Student: The target is 4-coumarate--CoA ligase-like 7 from Lymnaeoidea: MSPTKTNNIIILSGIVLIYPVWIEEPLLAHQDIVEVKAVPVPDSFNVNNVCACVVKRPESTLSEDDVKEIVNTILTPGGSDYITIDHVLFFEDELPNVKRLELSQLAAKMLGKC

The starting design is an 88-residue minibinder: SLSAAERLNILLKILKILVELLEKNPEKEEKIVNAIHRVTKLIADILEESEDLSMKEKTKFIMKNNKIAKKYIKIRKKIAAERAAAQQ

Here is the predicted structure of the unmutated complex.
């Protein structure tokens, strides 16, 4: 993938710039996580917050707080000591086969933000 | 005309000034925060749209942005804590 074409930069906490893969790769390293996409969702306070859309193994007891804790241990280059996400949505079997923008819109709808 | 790198450098200077203004003028938090969010959006748009910048260069600008963001987050937490204490 060319670094000059599509980076889908997420604005975390209204100011922090991240690439979604900085959240997605550490989460995919977890044995219970099958699929993940990090997407922006609207927030009245911060312009956008971040939602992790996650498919976990059947029988996994991984919770929303567990996912947030994993992400809280990630350091951004040159930024805050932690990356934080505000929302986690669990999906059955697979994530929708849609572009990141469309997944962002779906996540926002599921969270009651539109 | 200005290059993507030149535009990013200008916007980062503006972002830094806005964060400093937020620290000195917490009573104007809403207006300054709105300006910060708009400048951050412009920075992100240039980074996403630029074909002239390498991934290494983009990462360098993101690192500069996020260093400013670290200070911003601390200032926002301080303002929130001070307002909470004032309600006592």
């Amino acid at each position: 993938m060319s670094p000059t074409k599509t980076n889908n930069i997420i604005i975390l906490s209204g100011i922090v710039l991240i690439y979604p893969v900085w959240i997605e790769e550490p989460l995919l390293a977890h044995q219970d996580i099958v699929e993940v996409k990090a997407v922006p969702v609207p927030d009245s306070f911060n312009v956008n917050n971040v939602c992790a859309c996650v498919v976990k193994r059947p029988e996994s007891t991984l919770s929303e707080d567990d996912v947030k804790e994993i992400v809280n241990t990630i350091l951004t280059p040159g930024g805050s000591d932690y990356i934080t996400i505000d929302h986690v949505l669990f999906f059955e079997d697979e994530l929708p086969n849609v572009k990141r923008l469309e997944l962002s819109q779906l996540a926002a709808k599921m969270l009651g933000k539109c | 005309s200005l290059s993507a790198a030149e535009r990013l450098n200008i916007l980062l200077k503006i972002l830094k000034i806005l964060v400093e203004l937020l620290e000195k003028n917490p009573e104007k938090e809403e207006k300054i925060v709105n300006a910060i969010h708009r400048v951050t959006k412009l920075i992100a748009d240039i980074l996403e749209e630029s074909e002239d910048l390498s991934m290494k260069e983009k990462t360098k600008f993101i690192m500069k942005n996020n260093k400013i963001a670290k200070k911003y987050i601390k200032i926002r937490k301080k303002i929130a804590a001070e307002r909470a204490a004032a309600q006592q």

How does it sit on the target?

Tutor: Mainly through helices 2 and 3, which lie against the target's strands. Binder L15, I36, T40, A69 and Y72 gather around target I15, while binder I62 meets target L17, Y19 and W22. Binder E48, N65 and N66 hydrogen-bond to the target backbone at I9, I15 and L17, respectively. All structures and binding effects here are computed, so treat them as plausible estimates rather than measurements.

Student: The first trial is N65Y+Y72M, in helix 3. N65 bonds to the backbone of target I15 and touches target L17, and Y72 rests against target I15. What happens?

Tutor: The pair comes out behind in the prediction, so the start remains the working design. Y65 keeps the backbone bond and M72 still meets target I15, but binder L15 loses target I15 and binder N66 loses target V16. The larger ring at 65 may crowd its neighbours.

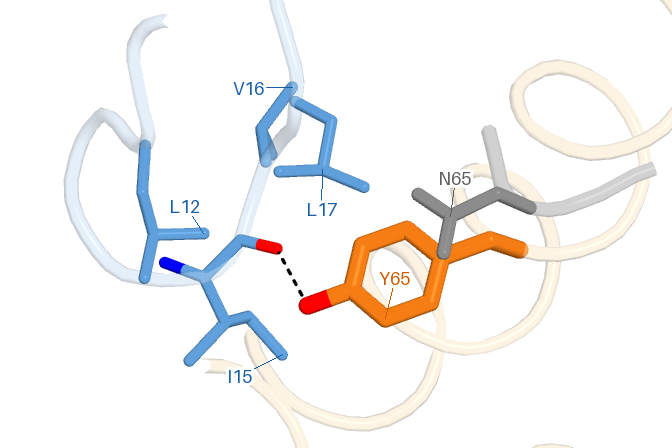
N65Y is shown beside target L12, I15, V16 and L17, with the old side chain gray, the new one orange and target residues blue. Throughout, dashed lines are the polar contacts of just the one model drawn; the description keeps to bonds found in a majority of the models.

Student: What about L47I+A69V? L47, in helix 2, touches target I9, and A69, in helix 3, lies against target I15 and V16.

Tutor: The predicted effect is about neutral, and neither change is kept. The binder shifts: I47 meets target I10 instead, V69 retains alanine's partners, and binder L15 and I36 leave target I15. These contacts don't explain why the shift costs so little.

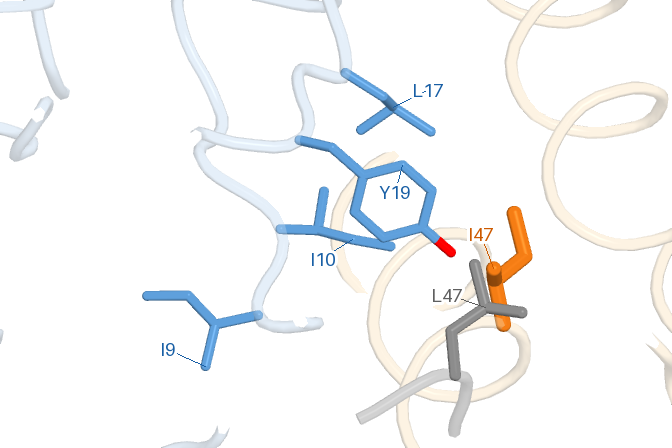
L47I is shown with target I9, I10, L17 and Y19.

Student: And L47Y+R76E? L47 again starts on target I9, while R76 in helix 3 only grazes target F45.

Tutor: This is predicted to weaken binding and is dropped. Y47 reaches target L17 as well as I9, but E76 has no lasting partner and binder N66 loses target V16. Either the added bulk or the reversed charge could be responsible.

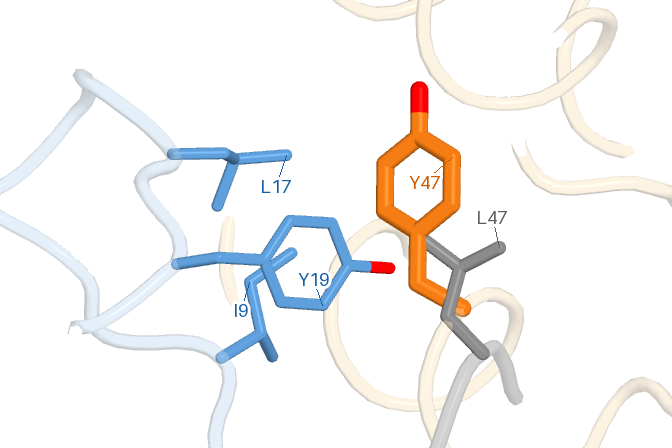
L47Y appears beside target I9, L17 and Y19.

Student: Next is A44K+E51S. A44 in helix 2 touches target I11, and the loop residue E51 brushes target K5.

Tutor: It comes out ahead in the prediction and becomes the working design. K44 spans target I9 and I11, while S51 makes no steady contact. Lysine's long hydrocarbon stem plausibly covers these isoleucines better than alanine can, though the loop change may contribute.

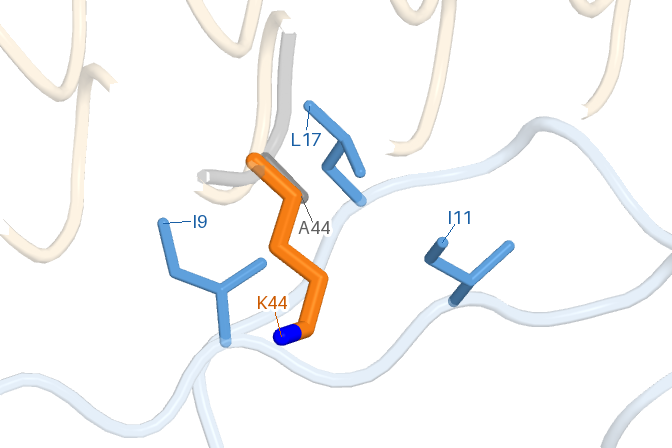
A44K is shown with target I9, I11 and L17.

Student: How does K41Q+K44H+I62V fare? K41 in helix 2 grazes target I11, K44 covers target I9 and I11, and I62 in helix 3 now meets target I9, L17, Y19 and W22.

Tutor: The predicted effect is positive, and all three changes carry forward. H44 keeps both isoleucines and adds a hydrogen bond to the backbone of target I9, and binder E48 gains one to the backbone of target N8. V62 gives up only target I9, and Q41 stays peripheral. Histidine may suit this spot by combining a flat packing surface with polar nitrogens, but its contribution isn't isolated.

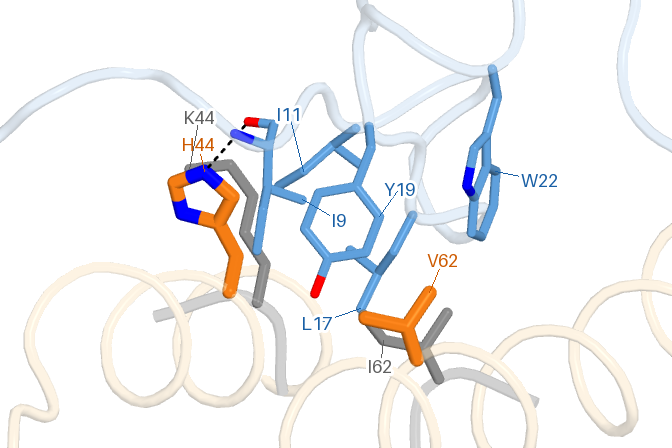
I62V and K44H are shown among target I9, I11, L17, Y19 and W22.

Student: L15W+I36N+A69D alters a residue in each helix. All three originals touch target I15, and A69 also touches target V16. What follows?

Tutor: It falls far behind in the prediction and is discarded. The binder can't be placed reliably, so its new contacts are unknown. Putting an amide, a charge and a bulky ring around an isoleucine probably spoils a snug hydrophobic cluster.

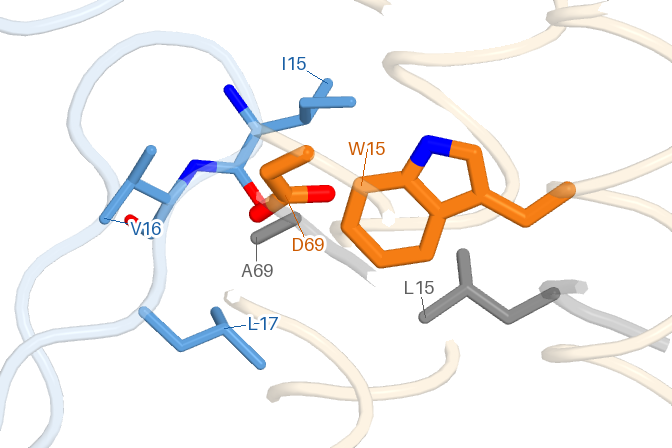
A69D and L15W are shown with target I15, V16 and L17.

Student: What of H44L+N65F? H44 bonds to the target backbone at I9 and covers I9 and I11; N65 bonds to it at I15 and touches target L17.

Tutor: Binding is predicted to weaken greatly, so the working design stands. L44 still touches target I9, and F65 lies against target I15 and L17, but both backbone bonds vanish. Binder L15 and I36 also lose target I15. Nonpolar side chains likely leave those backbone groups without partners.

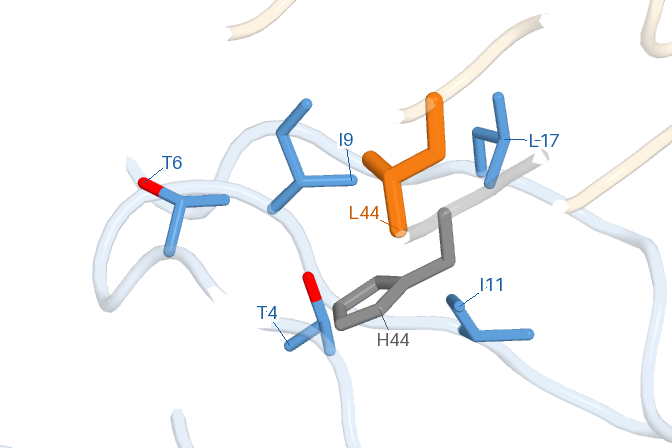
H44L is shown near target T6, I9, I11 and L17.

Student: Then comes L15F+H44E+I73L. L15 touches target I15, H44 holds target I9 and I11, and I73 in helix 3 meets target Y82.

Tutor: The predicted effect is strongly negative, and nothing is kept. F15 stays on target I15, L73 only skims target I15 and V16, and E44 touches target I11 and L17 without the bond to I9. Binder E48 loses its packing against target N8 and I9, perhaps because glutamates a helical turn apart repel each other.

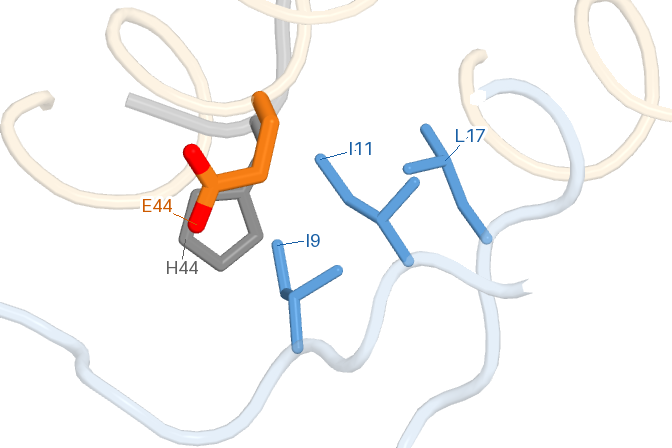
H44E appears with target I9, I11 and L17.

Student: And V62W+N66I+Y72Q, all in helix 3? V62 sits against target L17, Y19 and W22, N66 bonds to the backbone of target L17, and Y72 touches target I15.

Tutor: This trial comes out far behind in the prediction and is set aside. No trustworthy arrangement of the complex emerges. Tryptophan may be too large, isoleucine's side chain cannot hydrogen-bond, and glutamine offers less hydrophobic cover; any of these could matter.

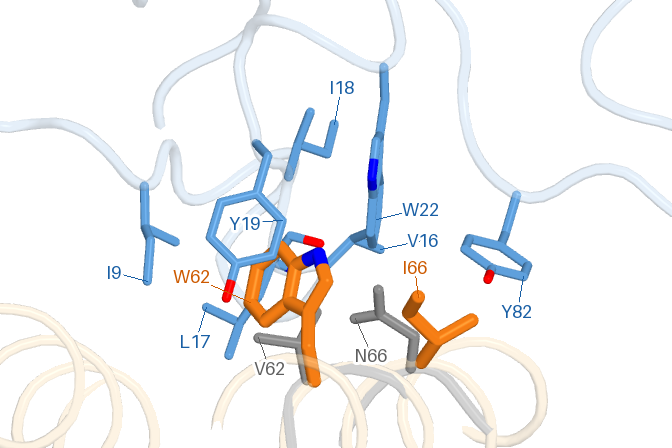
V62W and N66I are laid onto the earlier design's pose, near target V16, L17, Y19 and W22.

Student: What does N66E+K70W do? N66 has that bond to target L17, and K70, a turn further along, touches target Y82.

Tutor: It is predicted to weaken binding and isn't adopted. E66 hydrogen-bonds to target T76 and S80 and to nearby backbone, while W70 lies against target S80 and D81. The bond to target L17 is gone, however, and the new contacts may not repay what the old residues supplied.

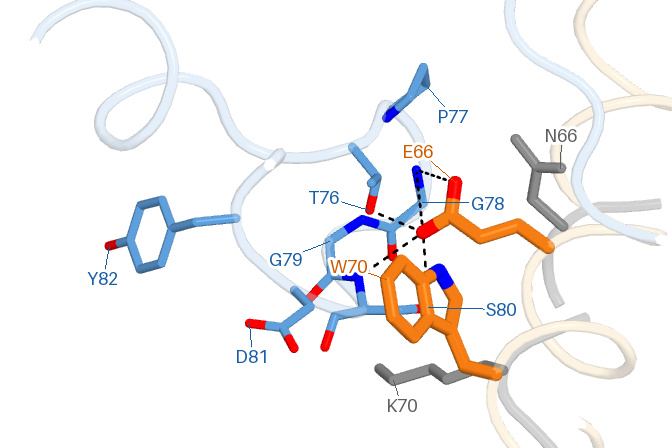
N66E and K70W are shown beside the target stretch from T76 to Y82.

Student: How about H44A+K60R+V62I? H44 holds target I9 and I11, K60 in helix 3 has no regular target partner, and V62 meets target L17, Y19 and W22.

Tutor: The predicted effect is negative, leaving the working design unchanged. A44 and I62 touch the same residues as before, and R60 stays free. But the bond from position 44 to target I9 disappears, as does binder E48's bond to target N8, suggesting that histidine helps organize this polar patch.

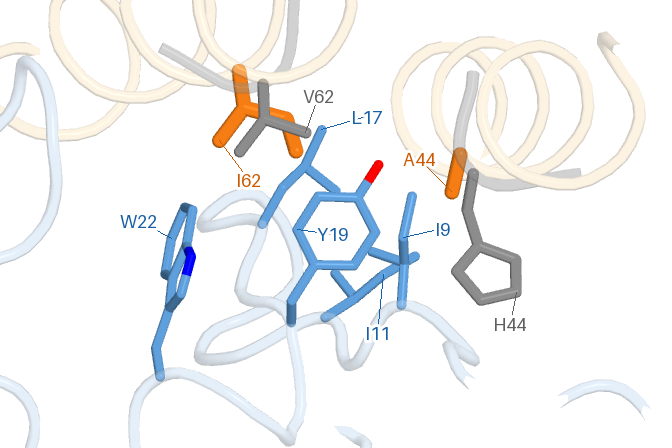
V62I and H44A appear among target I9, I11, L17, Y19 and W22.

Student: Next is N9K+H44V+T59E. Binder N9 in helix 1 lacks a steady target contact, H44 holds target I9 and I11, and T59 in helix 3 touches target Y19.

Tutor: The prediction puts it behind, so it is dropped. K9 remains unengaged, V44 touches target I9, I11 and L17, and E59 reaches target Y19 and W22. Wider packing may not replace histidine's backbone bond, though a charge beside those aromatic rings could also hurt.

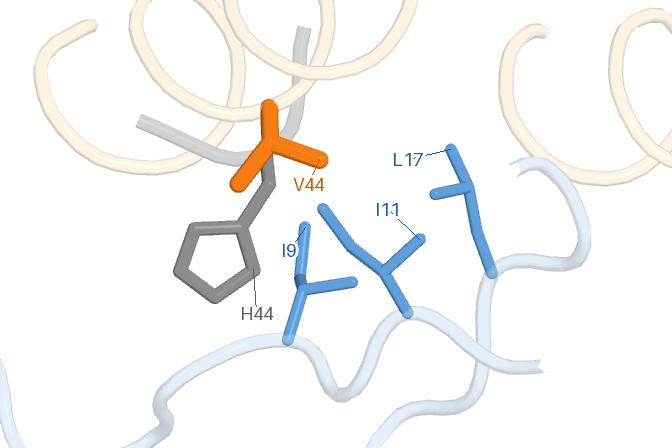
H44V is shown against target I9, I11 and L17.

Student: What happens with M63F+A69I+I73L in helix 3? M63 grazes target W22, A69 lies against target I15 and V16, and I73 meets target Y82.

Tutor: It is predicted to weaken binding sharply and is not kept. F63 meets target W22 and P77, I69 retains only target I15, and L73 stays on target Y82. The binder shifts, and its H44 trades the backbone bond at target I9 for one at I10. The trial containing A69V also shifted, so bulk at 69 may act as a wedge, with valine more tolerable than isoleucine.

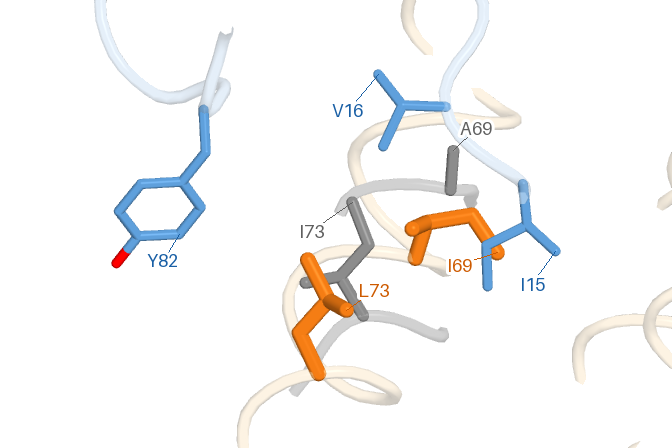
A69I and I73L are shown with target I15, V16 and Y82.

Student: And E48G+N66L+Y72I? E48 in helix 2 bonds to the target backbone at N7, N8 and I9, N66 does so at L17, and Y72 touches target I15.

Tutor: The predicted effect is large and negative, so the working design stays. G48 has no stable contact, L66 merely brushes target V16, and I72 remains on target I15. Binder N65 loses its backbone bond too. Helix 2 gains packing against target L17, but that apparently cannot offset the missing polar anchors.

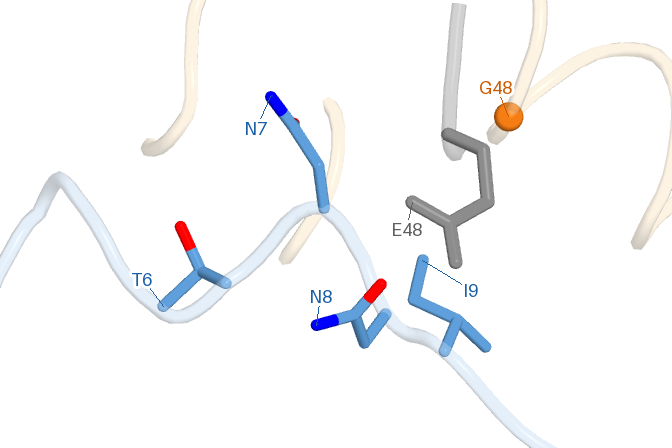
E48G is shown beside target T6, N7, N8 and I9.

Student: What about L15Y+H37N? L15 touches target I15, and H37 in helix 2 rests against target G14 and V47.

Tutor: This pair lands far behind in the prediction and is discarded. Y15 still meets target I15, but N37 hardly reaches target G14 and V47. Asparagine may be too small to replace the histidine ring, or tyrosine may fit poorly in leucine's place.

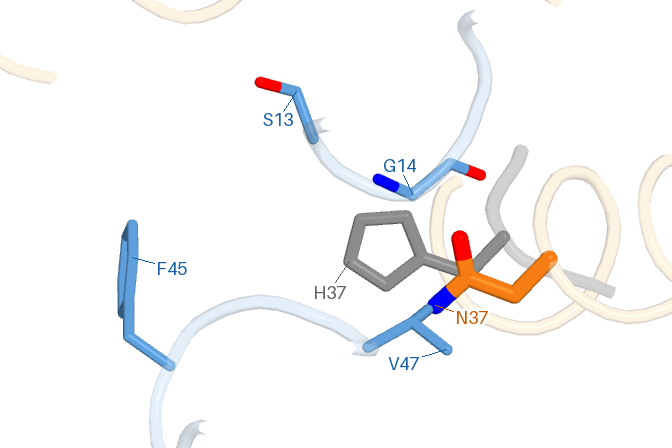
H37N appears with target S13, G14, F45 and V47.

Student: How does Q41K+T59Y fare? Q41 grazes target I11, and T59 touches target Y19.

Tutor: It is predicted to strengthen binding and becomes the working design. K41 lightly touches target I11 and V47, and Y59 lies against target Y19. Binder M63 gains target P77, while binder M55, V62 and K70 lose target Y19, W22 and Y82, respectively. Contact between the tyrosine rings may help, but the restored lysine could share the credit.

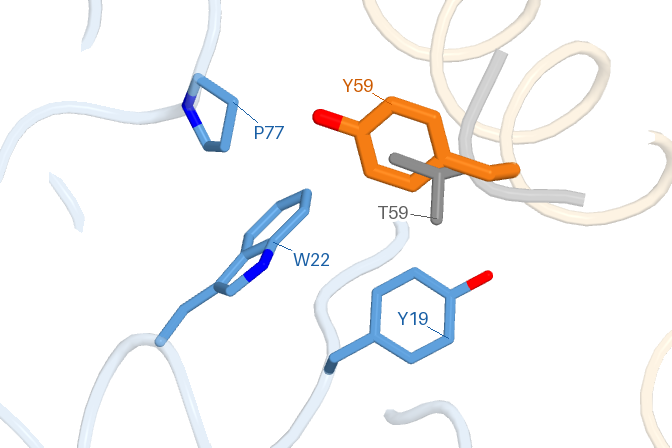
T59Y is shown with target Y19, W22 and P77.

Student: Which design is best overall?

Tutor: That one, which comes out far ahead of the start in the prediction and has a confidently modelled interface. It carries A44H+E51S+T59Y+I62V: SLSAAERLNILLKILKILVELLEKNPEKEEKIVNAIHRVTKLIHDILEESSDLSMKEKYKFVMKNNKIAKKYIKIRKKIAAERAAAQQ

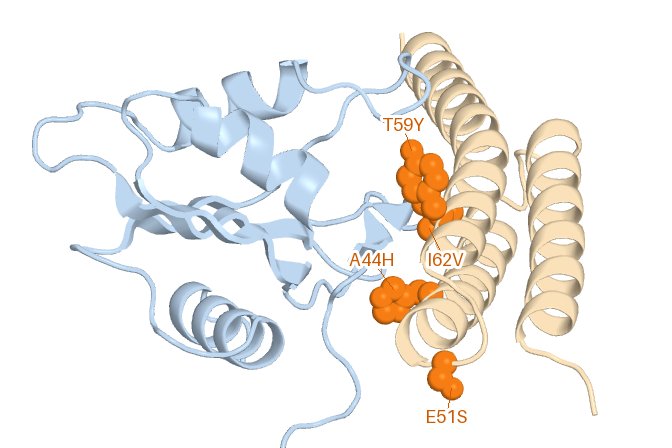
The whole final complex shows the target in pale blue and the binder in pale orange, with side chains that differ from the start as orange spheres.

Student: So what does this target want from a binder?

Tutor: The predictions favor close hydrophobic packing combined with hydrogen bonds to the target backbone. Since changes always came in groups, preferences at single positions are inferences.

Around target I15, they favor binder L15, I36, T40 and Y72 with a small residue at 69, and H37 covering target G14 and V47. Along the target's N7 to I9 loop, they favor binder H44, which both packs and bonds, next to E48. Short amides at binder 65 and 66 suit the backbone of target I15 and L17. Near target Y19, they favor a compact nonpolar residue at binder 62 and possibly an aromatic at 59.

They disfavor charge or extra bulk around target I15, and swapping backbone-bonding side chains for purely nonpolar ones, even when the replacement touches more of the target.